Q: What is the target?

A: It is a bacterial protein of the plasmid pRiA4b ORF-3 family, or possibly one domain of it.

Q: The target sequence is: MTKTAYQIQIALKGSKPKIWRRVLIPSGMLLSDLHYVIQIVMGWTNTHLHEFIHNGISYSEPDDEMLDGLDAEDSTSVKVFDLLEREKDSLIYEYDFGDSWEHQIILEKVLPATGGIQLPVCLDGKMNCPPEDSGGVWGYAEMLEILKQPERDEYEEYIDWLGDEFDPEYFDKDEVNQVLRGMKRFAEPEK

The starting design, a 65-residue minibinder, is: MEEEIREAGDEYEEIVERMTRLYFERLEENAGSHYRLPITFEREYLRLLERAYEKYVSDLEEILR

Predicted structure:
Amino acid sequence: MTKTAYQIQIALKGSKPKIWRRVLIPSGMLLSDLHYVIQIVMGWTNTHLHEFIHNGISYSEPDDEMLDGLDAEDSTSVKVFDLLEREKDSLIYEYDFGDSWEHQIILEKVLPATGGIQLPVCLDGKMNCPPEDSGGVWGYAEMLEILKQPERDEYEEYIDWLGDEFDPEYFDKDEVNQVLRGMKRFAEPEK
Amino acid sequence: MEEEIREAGDEYEEIVERMTRLYFERLEENAGSHYRLPITFEREYLRLLERAYEKYVSDLEEILR
Repeated sequence: MTKTAYQIQIALKGSKPKIWRRVLIPSGMLLSDLHYVIQIVMGWTNTHLHEFIHNGISYSEPDDEMLDGLDAEDSTSVKVFDLLEREKDSLIYEYDFGDSWEHQIILEKVLPATGGIQLPVCLDGKMNCPPEDSGGVWGYAEMLEILKQPERDEYEEYIDWLGDEFDPEYFDKDEVNQVLRGMKRFAEPEK
Repeated sequence: MEEEIREAGDEYEEIVERMTRLYFERLEENAGSHYRLPITFEREYLRLLERAYEKYVSDLEEILR
């Protein structure tokens, strides 16, 4: 019963260029904890509803008052290895039911978990994630186009909202991993 | 049967009332935010209302079978 690690790719569906992250996680991670990993690696603030979808079955947190009473399985009682068993198995994660940020999660590798590496850890990634509330992949593409056109009325609104220039190619793995290492929910118990 | 139908309707109405309250609370809490935010919240709300209705219909179909 060797502990195993999963290498997964998390890719924002419909993004061009592709916006993705590669993460190592314990295979026995709760699905609800994977939600927080995705939020961190995407740079989001967990201010919207989310769900996981696997084989047509929806998984979400039972304490979400907005989803209470809707048919969904409890993501706090399901482990990632219950849904992803073999390489190429996949899972859908949707964040923000208004903007519909849909991600494909693919199990890339099943690895022995070795001591000395704290999990979860981000291994790689590409492209900045769209700003929260930017209107889904279509709204984000529109934002990027308007940012090239300073004469547009919408340009000033985006600049005011963003606060600084937005770099669509920015990704810093070290920043992400610093946040992941600081999360209490991922901390190993002290010996 | 009639009790089950009534209970399904009561559950549906409770879900809709809660979703509506929470939607307006989110709009109020985020007043003056980015102009896309009210649109995002409205889309979310309408989508969740549709899910609630679909569950209600499904519950009725199960009862009436």

Where does it sit?

A: Its two helices lie across a site made largely of loops. There the target offers nonpolar L49, M66, F97 and W161 among many acidic residues, including E65, E94, D99 and D133. All structures and binding effects here are computed, and would need confirming by experiment.

Q: In the first trial, binder R18 hydrogen-bonds to the backbone of target E65 and D68, while L22 rests against target E65 and M66. What happens with R18S and L22N?

A: Predicted binding decreases, and no reliable pose emerges. Serine probably lacks arginine's reach and asparagine lacks leucine's nonpolar surface, but their effects can't be separated.

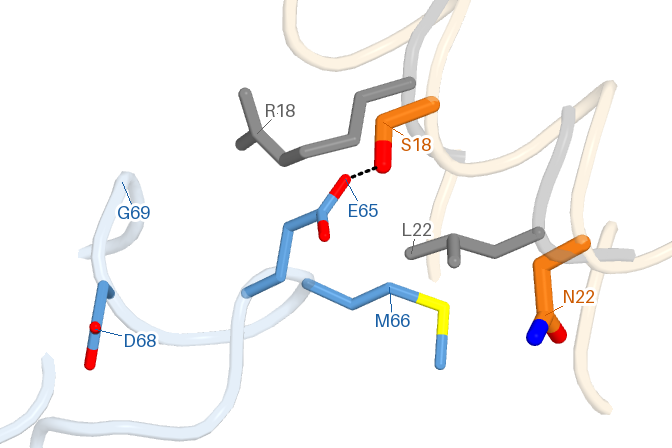
R18S and L22N near target E65, M66, D68 and G69, with old side chains gray, new ones orange and target residues blue. These views use one predicted model apiece and draw its polar contacts as dashes; the text counts only contacts that most of the models share.

Q: Binder M19 lies against target M66 and L70. Is M19I a stronger or weaker binder?

A: Neither; it is predicted about on par and isn't kept. Isoleucine only grazes those residues, though binder I15 now reaches L70, perhaps compensating.

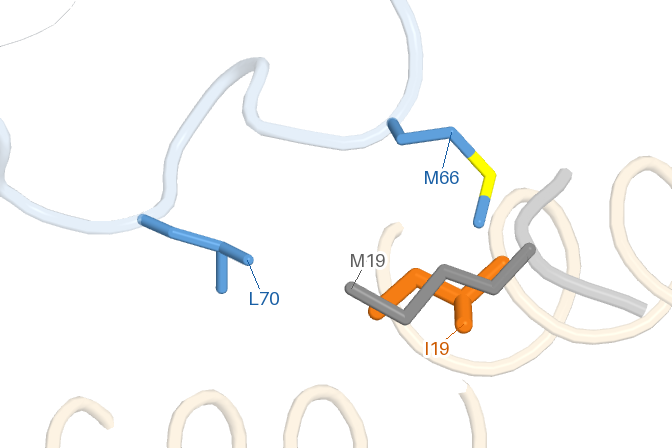
M19I beside target M66 and L70.

Q: Binder E44 touches target L49 and F97, close to the like charge of D96. Should E44R be avoided?

A: Yes, predicted binding drops sharply, and the binder can't be placed with confidence. Although a positive charge near D96 looks attractive, arginine may be too long for this spot.

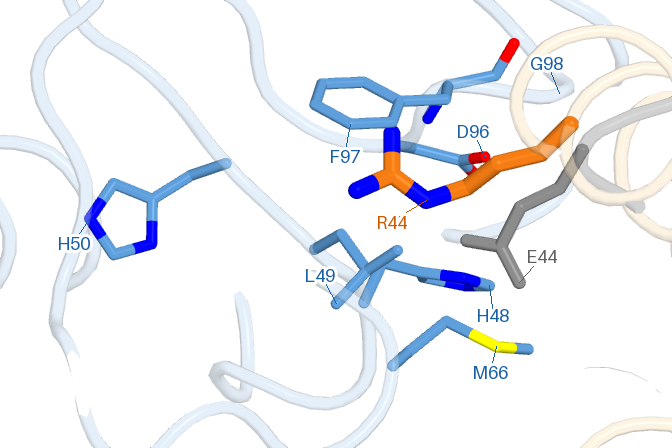
E44R laid onto the earlier design's pose, near target H48, L49, D96 and F97.

Q: Binder E13 and E28, on the first helix, make no lasting target contact. Tell me what E13I with E28R does to affinity.

A: The pair leaves predicted affinity about unchanged and is set aside. Neither new side chain engages the target, which probably explains the tolerance.

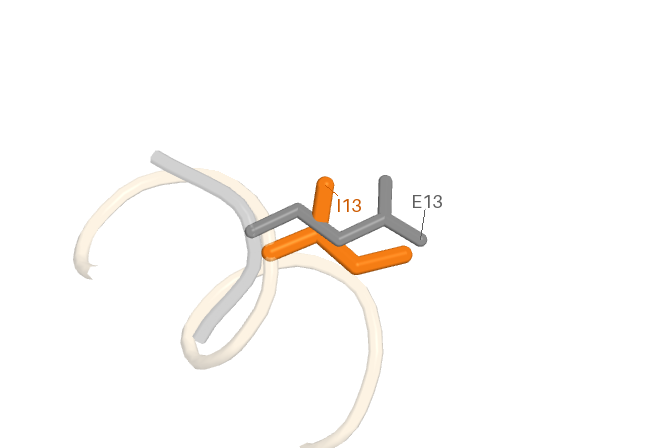
E13I, with no target residue close enough to draw.

Q: Binder I15 leans on target G69, and R18 holds the backbone of target E65 and D68. Is binding lost with I15N and R18Y?

A: Yes, modelled binding declines. Asparagine hardly reaches G69, and tyrosine lies against target E65 and M66 without arginine's hydrogen bonds. Both trials replacing R18 fare worse, suggesting those bonds matter, but neither isolates it.

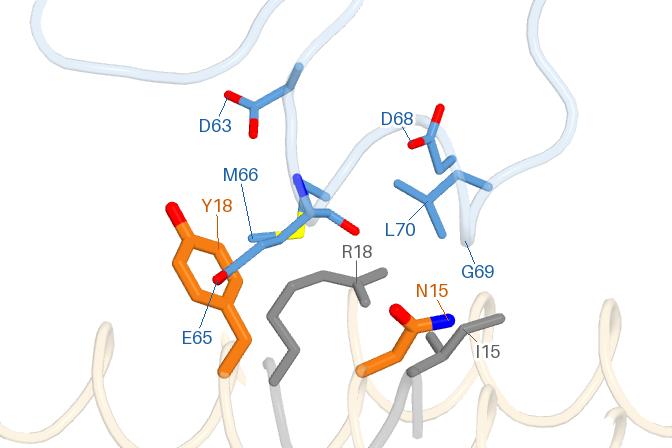
I15N and R18Y near target E65, M66, D68 and G69.

Q: Binder Y35, on the second helix, only brushes target E157 and Y158. Does binding survive Y35R intact?

A: Yes, it is predicted intact. Arginine forms a salt bridge with E157, but the cost of shedding water may cancel the attraction. The starting sequence remains the best design so far.

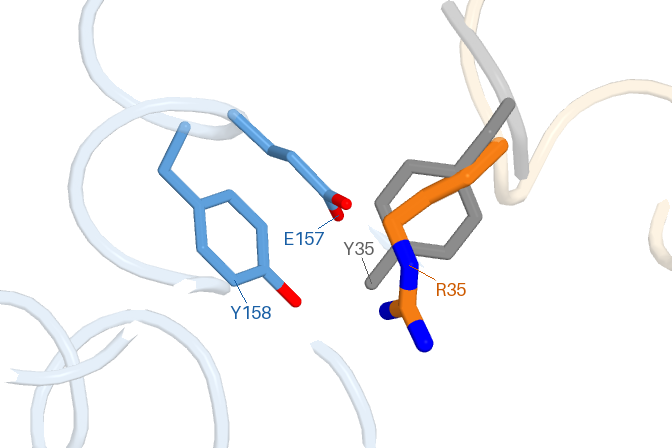
Y35R beside target E157 and Y158.

Q: Binder Y23, on the first helix, grazes target M66. What happens if Y23H is introduced?

A: Predicted binding increases, making this the best design so far. Histidine still only grazes M66, but binder R26 now meets that methionine, H34 hydrogen-bonds to target D133, and Y35 touches target W161. Some contacts go, including binder R21's salt bridge to target E65. The smaller ring may let the binder settle differently.

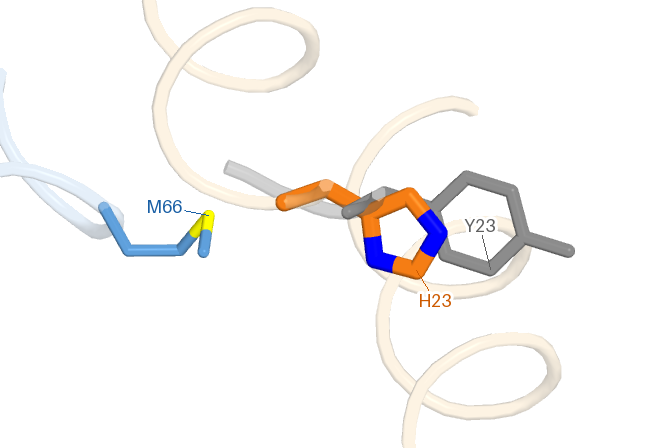
Y23H beside target M66.

Q: With Y23H carried forward, binder R36 hydrogen-bonds to the backbone of target D133 and rests on W161. Is R36S stronger or weaker?

A: Much weaker, by prediction. Serine keeps the backbone bond but loses W161, and binder H34 lets go of D133. A long side chain lying against the tryptophan ring may help secure this end of the interface.

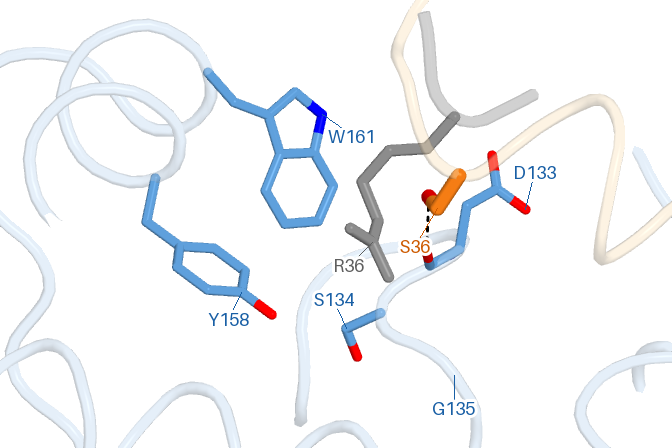
R36S near target D133, Y158 and W161.

Q: Binder R47 forms a salt bridge with target E94, hydrogen-bonds to S100 and the F97 backbone, and lies against F97. Should R47F be avoided?

A: Not necessarily; it is predicted to be neutral, and isn't kept. Phenylalanine retains only the packing against F97. Nonpolar contact may be what counts here, or it may offset the lost polar bonds.

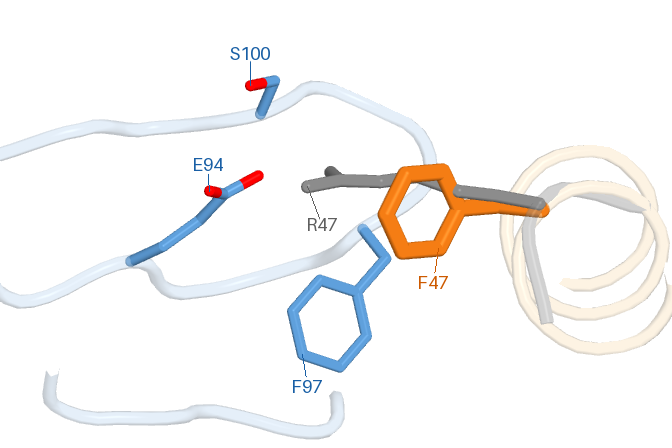
R47F near target E94, F97 and S100.

Q: Binder I15 touches target G69, and F41 sits against target T47 and H48. What does I15T with F41L do to affinity?

A: Computed affinity stays about the same, so neither is carried forward. Threonine skims target D68 and G69, and leucine scarcely reaches H48. The fuller contacts may contribute little.

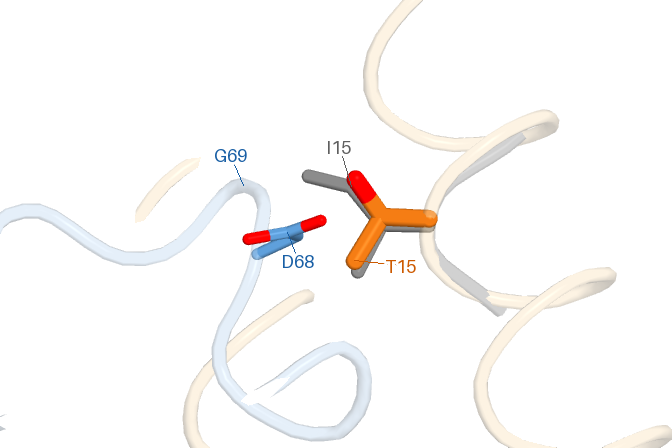
I15T beside target D68 and G69.

Q: Binder R26 now rests on target M66. Is binding lost with R26E?

A: Yes, predicted binding declines steeply. Glutamate finds no stable contact, and binder H34 loses target D133 and W161. Besides giving up the packing, the reversed charge is probably repelled by this acidic surface.

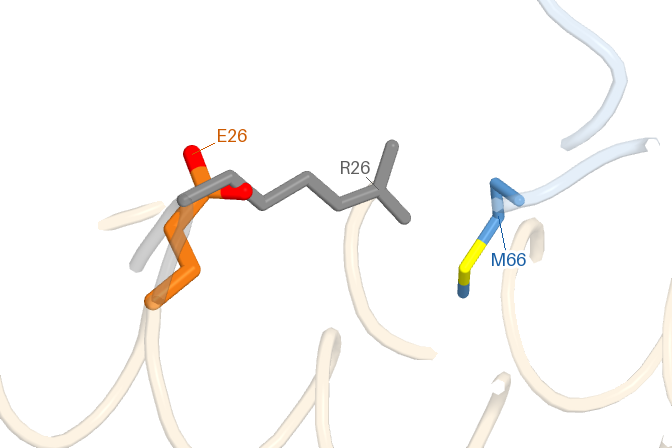
R26E beside target M66.

Q: Binder R43 touches target G98 and forms a salt bridge with D99. Does binding survive R43K?

A: Yes, and it is predicted to improve, so R43K joins Y23H in the best design so far. Lysine makes the same contacts, which leaves the gain unexplained.

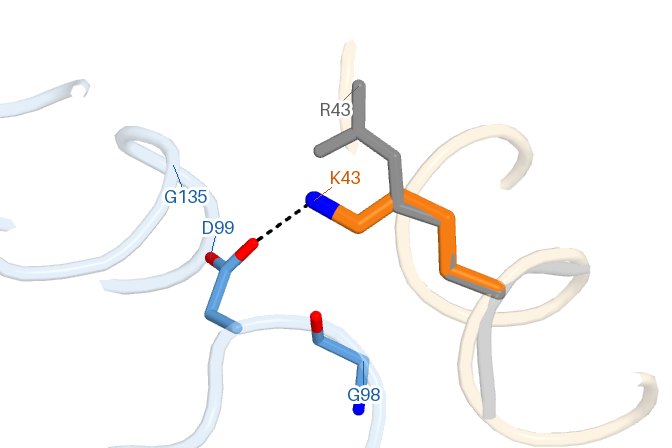
R43K near target G98, D99 and G135.

Q: Neither binder M1, at the chain's start, nor P38, in the second helix, steadily touches the target. What happens with M1P and P38L?

A: Predicted binding increases, and both are kept. Neither new residue holds the target, but binder Y35 gains a hydrogen bond to target E157, while R36 and L37 gain contact with target Y158 and D133, respectively. Binder H34 loses D133, and Y35 leaves target W161. Removing a helical proline may reposition its neighbours, though this trial can't credit either substitution alone.

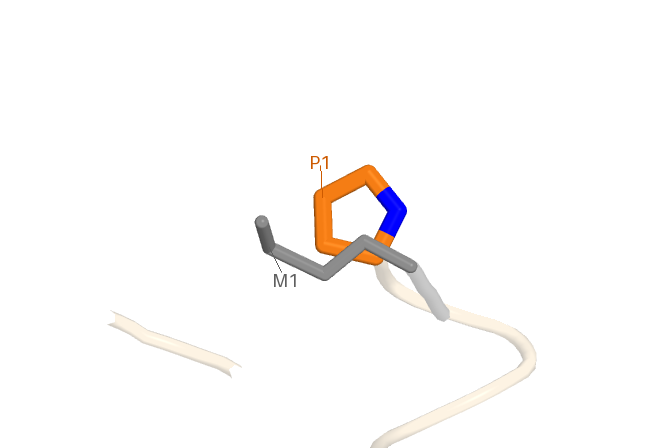
M1P, with no target residue close enough to draw.

Q: Binder H23 grazes target M66, and K43 now just rests on target G98. Is H23V with K43T stronger or weaker than the best design so far?

A: Far weaker in the prediction. Valine makes fuller contact with M66 and threonine still touches G98, so the contacts don't explain it. Losing a positive charge near target D99 could matter, as could putting two beta-branched residues in helices.

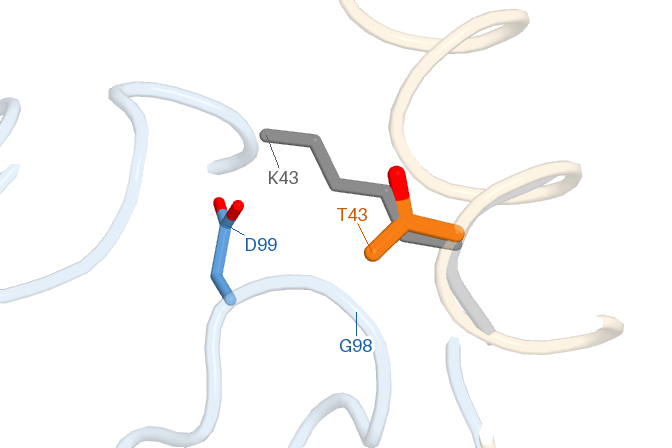
K43T beside target G98 and D99.

Q: Binder R36 lies against target Y158 and W161, and L48 against target L49, M66 and F97. Should R36F with L48F be avoided?

A: Yes, expected binding drops a long way. Both phenylalanines keep those partners, and F48 adds target L67. However, binder R26 loses M66, F41 loses target T47, and E44 loses its hydrogen bond to the L49 backbone. The ring at 48 may wedge the surfaces apart, or position 36 may need its positive charge, which would also fit R36S.

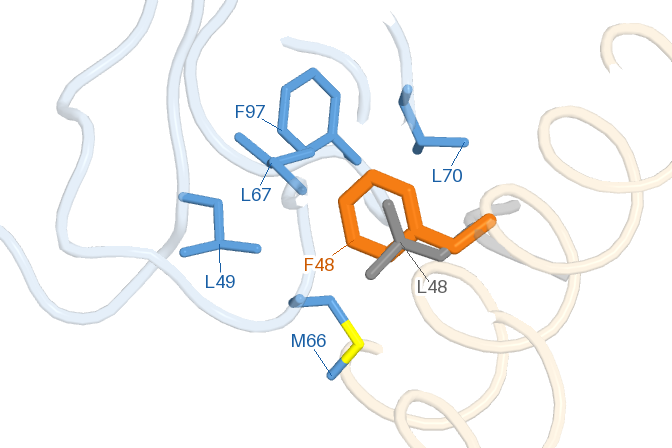
L48F among target L49, M66, L67, L70 and F97.

Q: Which design is best overall?

A: The one carrying M1P, Y23H, P38L and R43K. It is predicted to bind far better than the start, with a confidently modelled interface. Its sequence is: PEEEIREAGDEYEEIVERMTRLHFERLEENAGSHYRLLITFEKEYLRLLERAYEKYVSDLEEILR

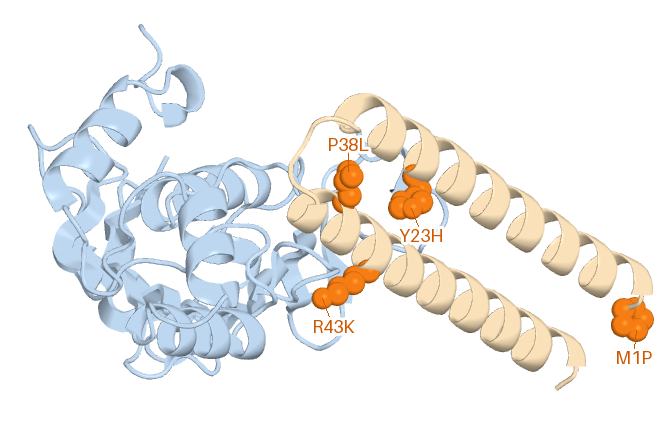
The whole final complex, with the target pale blue, the binder pale orange and the side chains changed by M1P, Y23H, P38L and R43K as orange spheres.

Q: What does this target want from a binder?

A: The predictions favor nonpolar packing surrounded by well-placed positive side chains. At the centre, binder E44 hydrogen-bonds to target H48 and the backbone of L49 and F97, while binder L48 fits against target L49, M66 and F97. Arginine is favored at binder positions 26 and 36, lying on target M66 and W161 respectively, and lysine is preferred to arginine at 43.

Histidine is favored over tyrosine at 23. Paired substitutions give less certain support for a long hydrogen-bond donor at 18 and leucine at 22, 38 and 48. Positions 19, 35 and 47 tolerate the replacements tried, and an extra salt bridge doesn't guarantee a predicted gain.

The predictions argue against reversing the charge at 26 or 44, shortening R36 to serine, pairing valine at 23 with threonine at 43, and placing phenylalanine at both 36 and 48.